Redesigning a minibinder against RidA, one design at a time

The target is the enamine deaminase RidA from Bradyrhizobium.

Target sequence: MVKRILPYEGLLHEVVEHAGVLYIGGIVPEDTSQDMSGQANDVLGQLSRLLDTLGSDMANVLQVTIFMTDLSEKAAFNAAWKAHFAGAHLPARAAVGVADLGPDVKLEMTAIAARVGAA

Starting binder sequence: SVRMKELRRRLVLVVNVDGEIFLLVLERDSKGEPYLYAEIPEEDVELLKRYFRENAGVEVVVEKVPDSDDYYLYIIGEQYKKIMEKVLRQ

The two are predicted to dock like this:
């Protein structure tokens, strides 16, 4: 059974769930006035709150893809990343350079996570 | 249980039915009147209709999504007022 969660403007759902797996659509910063560290903390915090609400957590993240407009800022992103994914529960990850993500957006992130307790 | 939460700058009613989580998005119609809605699979329709009736005294409106087995579930008008009153009492 496919669950379609948080419909948005008739264009997409922010989360789709199938077989206990959450497919999370692209997350961009809410405050684009911040530097990479601030925007990364914004996006990772949004992911954490969404997962918590849906009965999951950061330890159950399976895969993350990060799109950045400037890969030279990857070290700043990695520092924020380490603060949000402490311990042995690091997901699979790719960080990819892209030309543009819209005005002042430094990163966009997609994720796949397992539901806790979905049997 | 029911509670309101902000996710991605949207207000969402979080509904927990015996460990199953459902999220209803708060929107406003063309006249500015608030309502809550979600897209739900057919097999969850009767579960949620019963839950809202029995646990909040709320009758929901359901409408089949075109070309899909899913339904839209709405809480509107006086039923919206009822569910929001329950949320505020908690």
């Amino acid at each position: 059974m496919v669950k379609r969660i948080l419909p948005y403007e008739g264009l997409l759902h922010e989360v789709v769930e199938h077989a206990g797996v959450l497919y999370i659509g692209g997350i961009v910063p809410e405050d684009t006035s911040q530097d990479m560290s601030g925007q990364a903390n914004d996006v990772l915090g949004q992911l954490s709150r969404l997962l918590d609400t849906l009965g999951s957590d950061m330890a159950n993240v399976l895969q993350v893809t990060i799109f950045m407009t400037d890969l030279s800022e990857k070290a700043a992103f990695n520092a924020a990343w380490k603060a949000h994914f402490a311990g042995a529960h690091l997901p699979a990850r790719a960080a990819v350079g892209v030309a543009d993500l819209g005005p002042d957006v430094k990163l966009e992130m997609t994720a796949i996570a397992a539901r806790v307790g979905a049997a | 249980s029911v509670r309101m939460k902000e996710l991605r700058r949207r207000l969402v009613l979080v509904v927990n039915v015996d460990g199953e989580i459902f999220l209803l998005v708060l929107e406003r119609d063309s006249k500015g009147e608030p309502y809550l809605y979600a897209e739900i699979p057919e097999e969850d329709v009767e579960l949620l209709k019963r839950y809202f009736r029995e646990n909040a005294g709320v009758e929901v409106v359901v409408e089949k999504v075109p070309d899909s087995d899913d339904y839209y579930l709405y809480i509107i008008g006086e039923q919206y007022k009822k569910i929001m009153e329950k949320v505020l009492r908690q």

The structures and the binding effects described here were all computed; none was measured.

What happens when Arg8Met + Asp70Gln is made in two of the binder's loops? The design is predicted to bind about as well as the start, which remains the running best. Arg8 had a salt bridge with the target's Glu14 and hydrogen bonds to Gln46 and the backbone of Gly26; Met8 instead rests against Glu14, Ile27 and Leu50. Asp70 gives up its salt bridge with the target's Arg4, and Gln70 only grazes Val2. Perhaps the nonpolar contacts of Met8 make up for some of the lost charge pairing, though the pair cannot be separated.

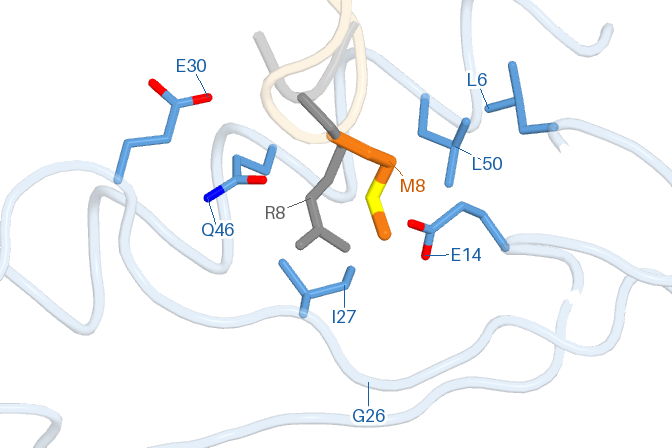
Arg8Met, with the old side chain in gray, the new one in orange and target residues including Glu14, Ile27, Gln46 and Leu50 in blue. Each close-up shows one of several predicted models, with close polar atoms joined by dashes; the text counts only contacts that most of the models share.

Next, on neighboring strands 2 and 3, how does Arg10Leu + Phe22Tyr fare? It is far inferior by the score, so the running best stays. Arg10 had paired with the target's Glu14, hydrogen-bonded to the backbone of Pro7 and lain against Tyr8. Leu10 keeps no lasting contact with the target. Position 22 has none before or after. The likely reason is that leucine has no charge to offer Glu14, but Phe22Tyr was not tested alone.

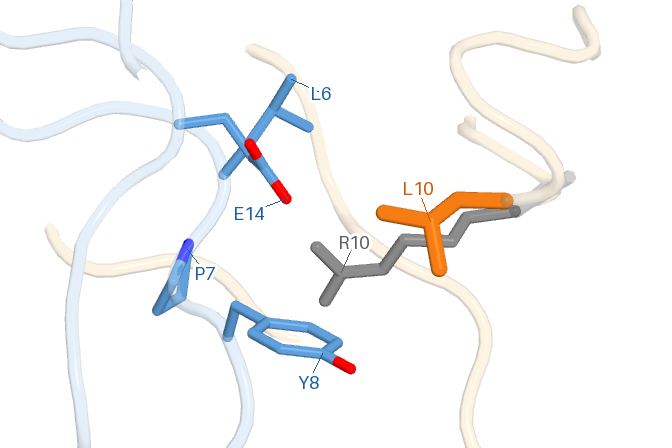
Arg10Leu beside the target's Leu6, Pro7, Tyr8 and Glu14.

Does strand 4 tolerate Glu39Gln, which trades a charged side chain for a neutral one of similar size? This design is predicted to bind worse and is set aside. Gln39 still lies against the target's Arg4 and hydrogen-bonds to His13, just as Glu39 did. What disappears is a negative charge near Arg4, and with it the salt bridge from the binder's Asp70 to that same arginine. The missing charge probably accounts for the drop.

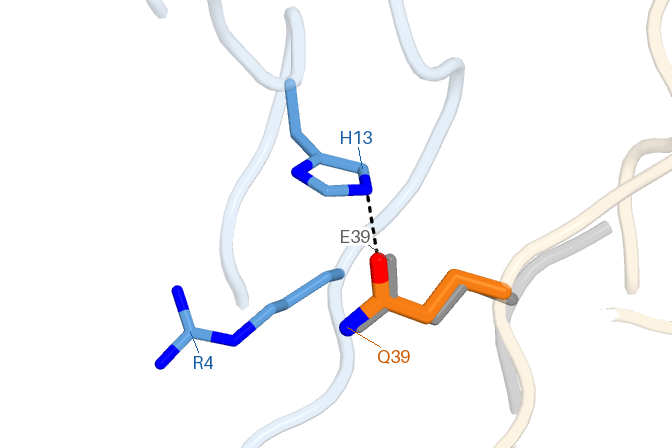
Glu39Gln beside the target's Arg4 and His13.

Suppose Glu39Gln is joined by Pro41Gln, in the loop that follows strand 4? The pair is again predicted to bind worse than the running best, which is unchanged. Gln39 repeats its earlier contacts. Pro41 had rested against the target's Met1 and Lys3; Gln41 stays near Lys3 and hydrogen-bonds to the backbone of Val2, but leaves Met1. The binder's Glu43 also loses its contact with Met1. The lost charge at position 39 may again be to blame, and the effect of Gln41 alone remains unknown.

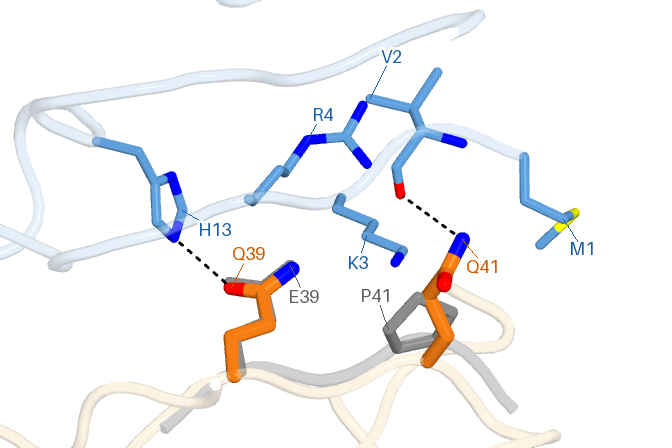
Pro41Gln and Glu39Gln beside the target's Met1, Val2, Lys3, Arg4 and His13.

What does Ile21Val do, shortening a nonpolar side chain on strand 3? Almost nothing: the two designs are level by the score, and the running best is kept. Ile21 only brushed the target's Thr53 and Arg115, and Val21 brushes Thr53 alone. A small trim at the margin of the interface would be expected to matter little.

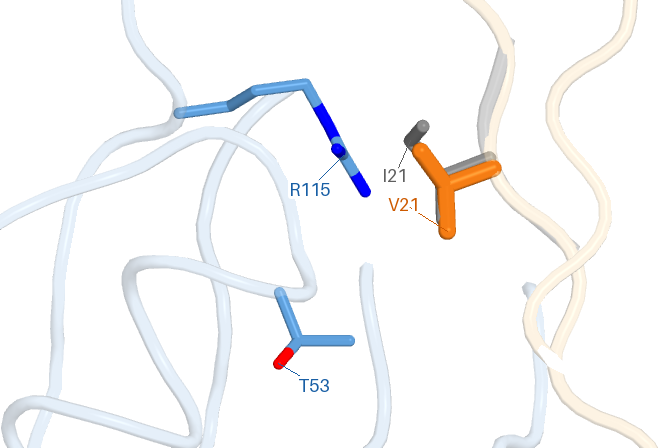
Ile21Val beside the target's Thr53 and Arg115.

At the start of helix 1, can Glu43Arg reverse a charge without consequence? The prediction shows no real difference, and the substitution is not carried forward. Both Glu43 and Arg43 lie against the target's Met1, while the neighboring Pro41 loses its contact with Lys3. Since methionine is uncharged, the sign of the charge facing it probably counts for little.

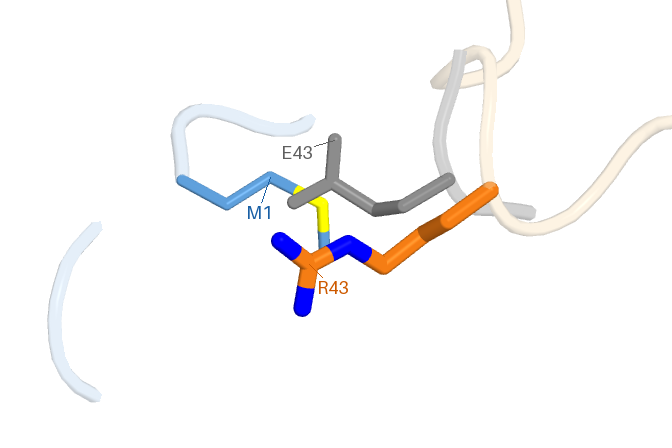
Glu43Arg beside the target's Met1.

And if the loop residue before that helix changes by Pro41Val? This design is predicted to bind better and becomes the running best. Valine rests against the target's Met1 and Lys3, exactly as proline did, so its own contacts do not explain the gain. Elsewhere, the binder's Asp44 gains a salt bridge with Lys3, while Arg8 loses its hydrogen bond to Gln46. The new pairing of opposite charges may be what helps.

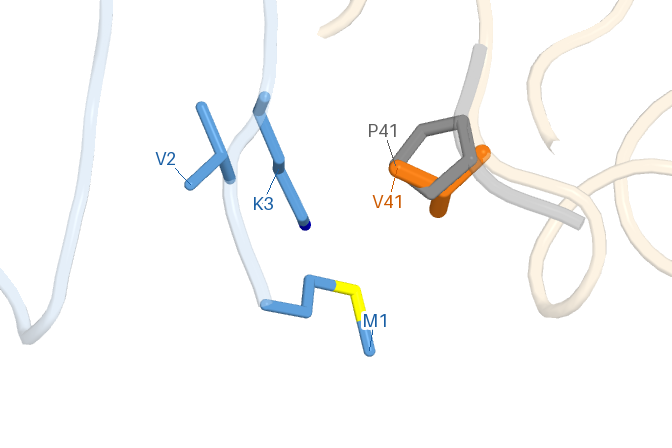
Pro41Val beside the target's Met1, Val2 and Lys3.

With Val41 in place, how does strand 2 take Arg10His + Asn16Arg? The design is inferior by the score and is dropped. His10 still touches the target's Tyr8 and hydrogen-bonds to Glu14, but the salt bridge with Glu14 and the hydrogen bond to the backbone of Pro7 are gone. Asn16 had no lasting contact, and Arg16 merely skims Thr53. The weaker charge pairing at position 10 could explain the loss, but Asn16Arg may contribute as well.

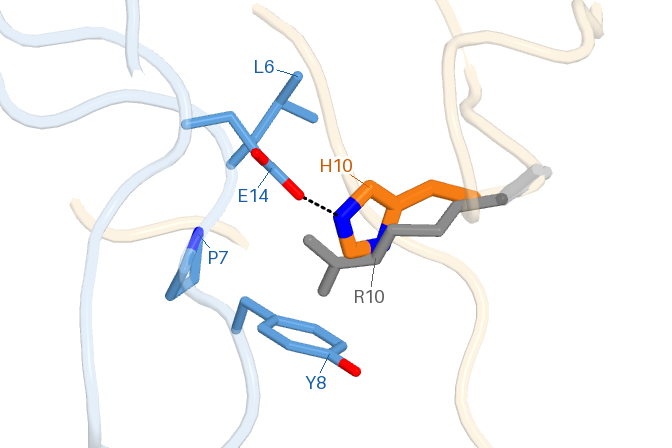
Arg10His beside the target's Leu6, Pro7, Tyr8 and Glu14.

Would the loop between strands 1 and 2 accept Arg8Lys + Arg9Trp? It is predicted to bind worse, leaving the running best as it was. Lys8 keeps the salt bridge with the target's Glu14 and a hydrogen bond to the backbone of Gly26. The larger change is at position 9: Arg9 had hydrogen bonds with Glu30, and Trp9 has none, lying instead against Val28, Pro29 and Glu30. An uncharged aromatic ring is probably a poor partner for Glu30, though the two substitutions were made together.

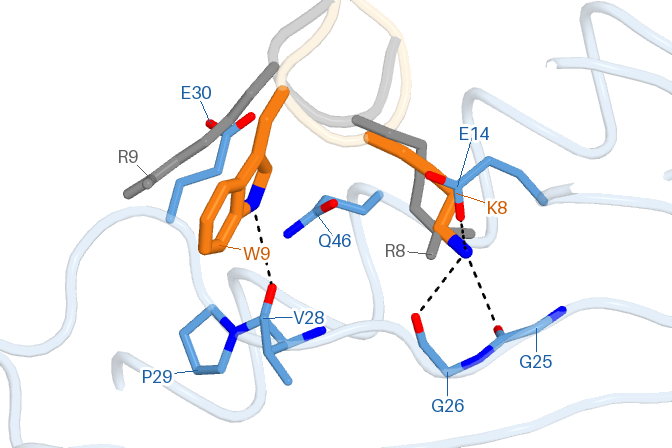
Arg8Lys and Arg9Trp beside target residues including Glu14, Gly26, Val28, Pro29 and Glu30.

What if strand 1 and that same loop change together, by Lys5Arg + Arg8Gly? Now the design is predicted to bind better, and both substitutions are carried forward. Lys5 had a hydrogen bond to the target's Thr53; Arg5 keeps it and adds a salt bridge with Asp52. Gly8 gives up the contacts of Arg8 with Glu14, Ile27 and Gly26, but its backbone hydrogen-bonds to Glu30. The new charge pair at Asp52 is a plausible source of the gain, although neither substitution was tried alone.

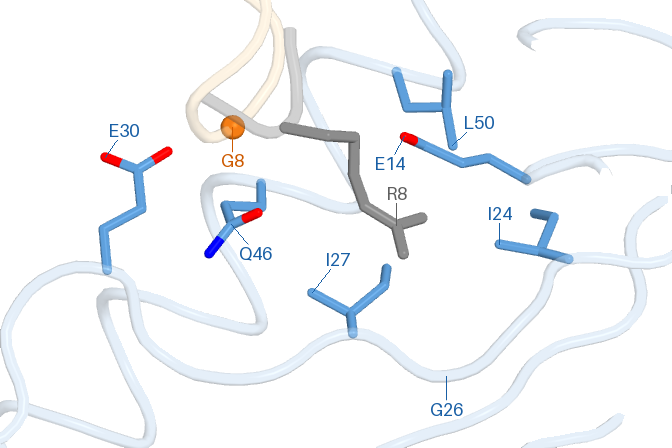
Arg8Gly beside target residues including Glu14, Gly26, Ile27 and Glu30.

Strand 1 also holds Glu6, and strand 6 holds Tyr72: what does Glu6Lys + Tyr72Trp bring? The pair is superior by the score and becomes the running best. Glu6 only skimmed the target's Arg49, whereas Lys6 forms a salt bridge with Glu30. Tyr72 had no lasting contact, and Trp72 lies against Pro7. The binder's Tyr37 also gains a hydrogen bond to the backbone of Pro7. Opposite charges at Glu30 likely help, but the credit is shared with Trp72.

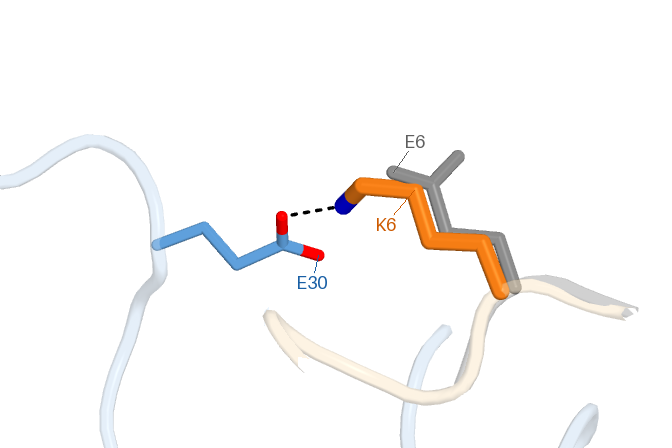
Glu6Lys beside the target's Glu30.

How does Arg10His behave by itself, in this new background? It comes out level with the running best and is not adopted. As before, histidine touches the target's Tyr8 and hydrogen-bonds to Glu14, without arginine's salt bridge or its bond to the backbone of Pro7. The polar contact with Glu14 may be enough here. The earlier pairing with Asn16Arg did worse, but it was made in a different background, so Arg16 cannot be blamed with certainty.

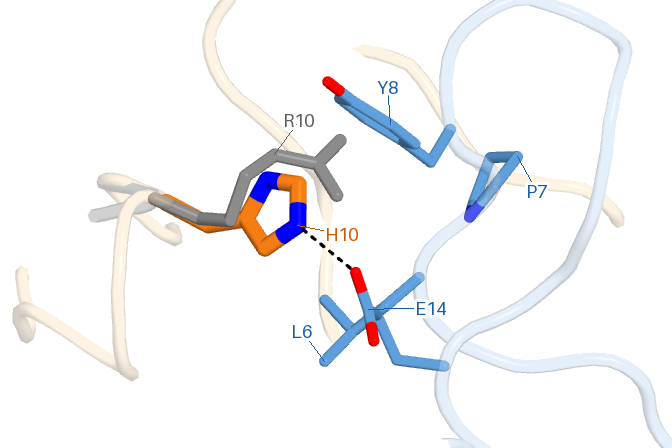
Arg10His, without Asn16Arg, beside the target's Leu6, Pro7, Tyr8 and Glu14.

Does Ile21Val + Arg50Asp, on strand 3 and helix 1, shift the balance? No clear change is predicted, and the running best stands. Val21 brushes the target's Thr53 as Ile21 did, and position 50 has no lasting contact with either side chain. With so little touching the target, a flat result is unsurprising.

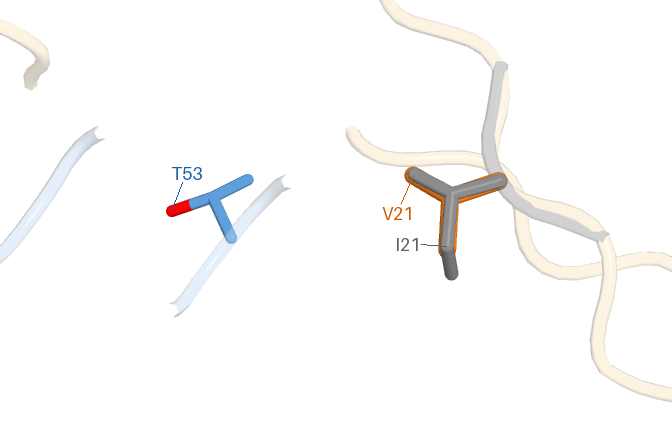
Ile21Val, made together with Arg50Asp, beside the target's Thr53.

Can Arg10Lys + Tyr37Arg, on strands 2 and 4, serve the region around Pro7? The design is predicted to bind worse and is rejected. Lys10 keeps the salt bridge with the target's Glu14 but loses Tyr8 and the backbone of Pro7. Tyr37 had rested against Pro7 and hydrogen-bonded to its backbone; Arg37 scarcely reaches it. Losing an aromatic surface beside a proline is a likely cost, but the two changes cannot be told apart.

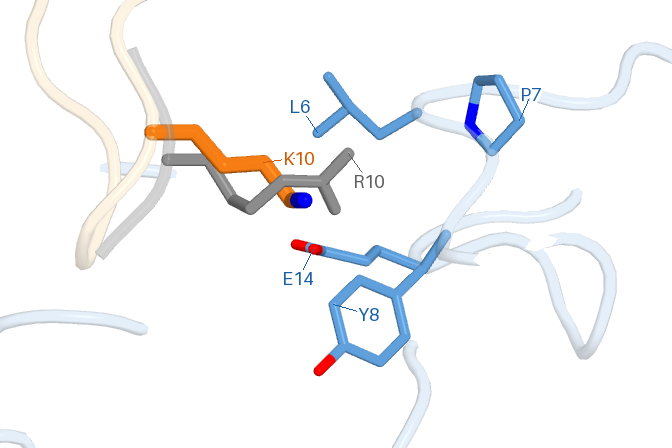
Arg10Lys beside the target's Leu6, Pro7, Tyr8 and Glu14.

What if both charged residues on strand 1 become aromatic, by Arg5Tyr + Lys6Tyr? The result is far inferior by the score, and the running best holds. Arg5 loses its salt bridge with the target's Asp52 and its hydrogen bond to Thr53, leaving Tyr5 with a passing touch on Thr53. Lys6 loses its salt bridge with Glu30, and Tyr6 finds no lasting contact. Tyrosine normally carries no charge, so both acidic residues probably go unanswered.

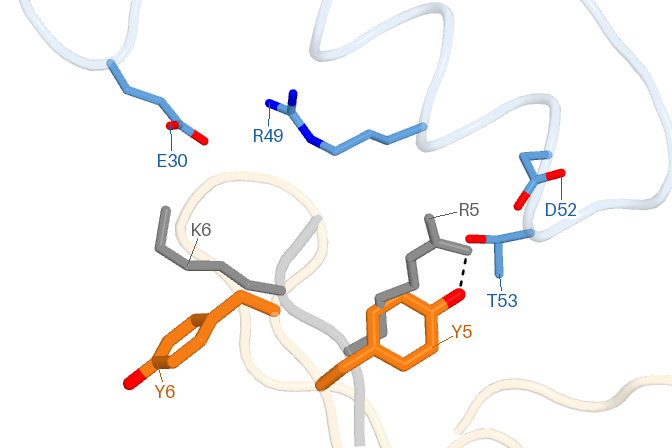
Arg5Tyr and Lys6Tyr beside the target's Glu30, Arg49, Asp52 and Thr53.

Is the outcome different when Arg5Tyr is paired with Glu20Leu on strand 3? This design, too, is predicted to bind far worse, and it is discarded. Tyr5 now lies against the target's Arg49, without the links to Asp52 and Thr53. Glu20 had a salt bridge with Lys3, while Leu20 has no lasting contact. Two charge pairs vanish together, which may explain the size of the drop but not each one's share.

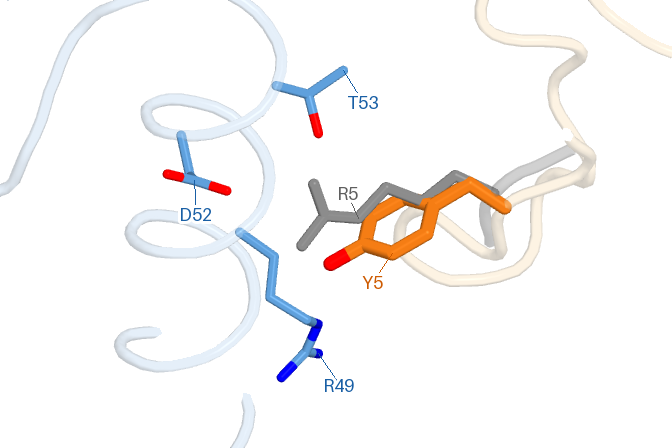
Arg5Tyr beside the target's Arg49, Asp52 and Thr53.

Could branched nonpolar side chains replace two arginines, by Arg5Ile + Arg10Val? The design is predicted to bind worse, so neither is kept. Ile5 still rests against the target's Thr53 but loses the salt bridge with Asp52, and Val10 loses every lasting contact, including the salt bridge with Glu14. Neither new side chain can answer an acidic residue, the probable reason for the decline.

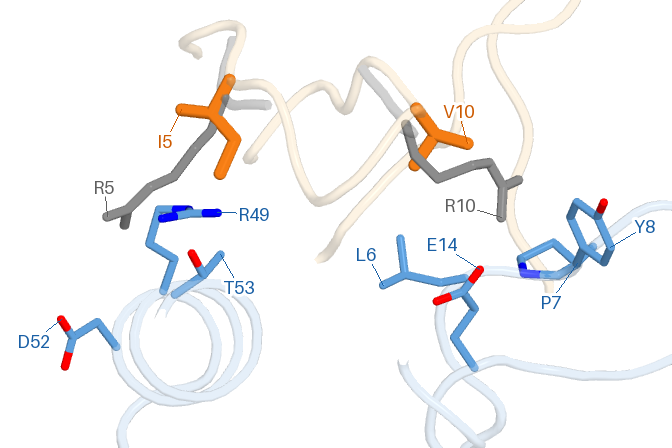
Arg5Ile and Arg10Val beside target residues including Pro7, Tyr8, Glu14, Asp52 and Thr53.

The best design overall therefore carries Lys5Arg, Glu6Lys, Arg8Gly, Pro41Val and Tyr72Trp, and it is predicted to bind far better than the start.

Best binder sequence: SVRMRKLGRRLVLVVNVDGEIFLLVLERDSKGEPYLYAEIVEEDVELLKRYFRENAGVEVVVEKVPDSDDYWLYIIGEQYKKIMEKVLRQ

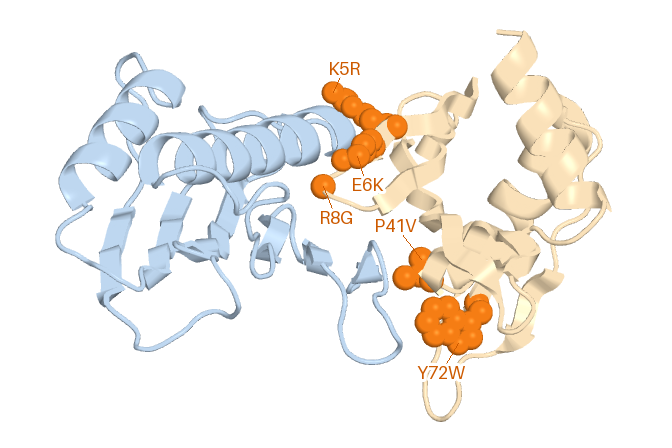
The whole complex, with the target in pale blue, the binder in pale orange and the side chains that differ from the start as orange spheres.

What this target wants, as far as the predictions show, is a binder whose charges answer its own. They favor positive side chains opposite its acidic residues: Arg5 at Asp52, Lys6 at Glu30 and Arg10 at Glu14. Arginine at position 5 has the firmest case, since both designs with tyrosine there and the one with isoleucine fared worse, though always alongside another substitution. Position 10 is more forgiving: histidine alone held level, while leucine, valine and lysine appeared only in pairs that lost ground.

Opposite the target's Lys3 and Arg4, the predictions favor negative side chains. Glu39 is the clearest, because Glu39Gln alone was worse. Glu20, Asp44 and Asp70 also form salt bridges there, but their separate worth is unproven. Near Pro7, aromatic side chains at positions 37 and 72 look suitable, again only from paired substitutions. Val41 beside Met1 is favored on its own evidence, while Leu7, Val12, Val14, Leu23 and Val25 supply nonpolar contacts that were never tested.

The predictions advise against putting neutral side chains where a charge pair already exists, especially at positions 5 and 39. Position 8 seems not to need its arginine, and positions 21 and 43 offered little to gain from the changes tried.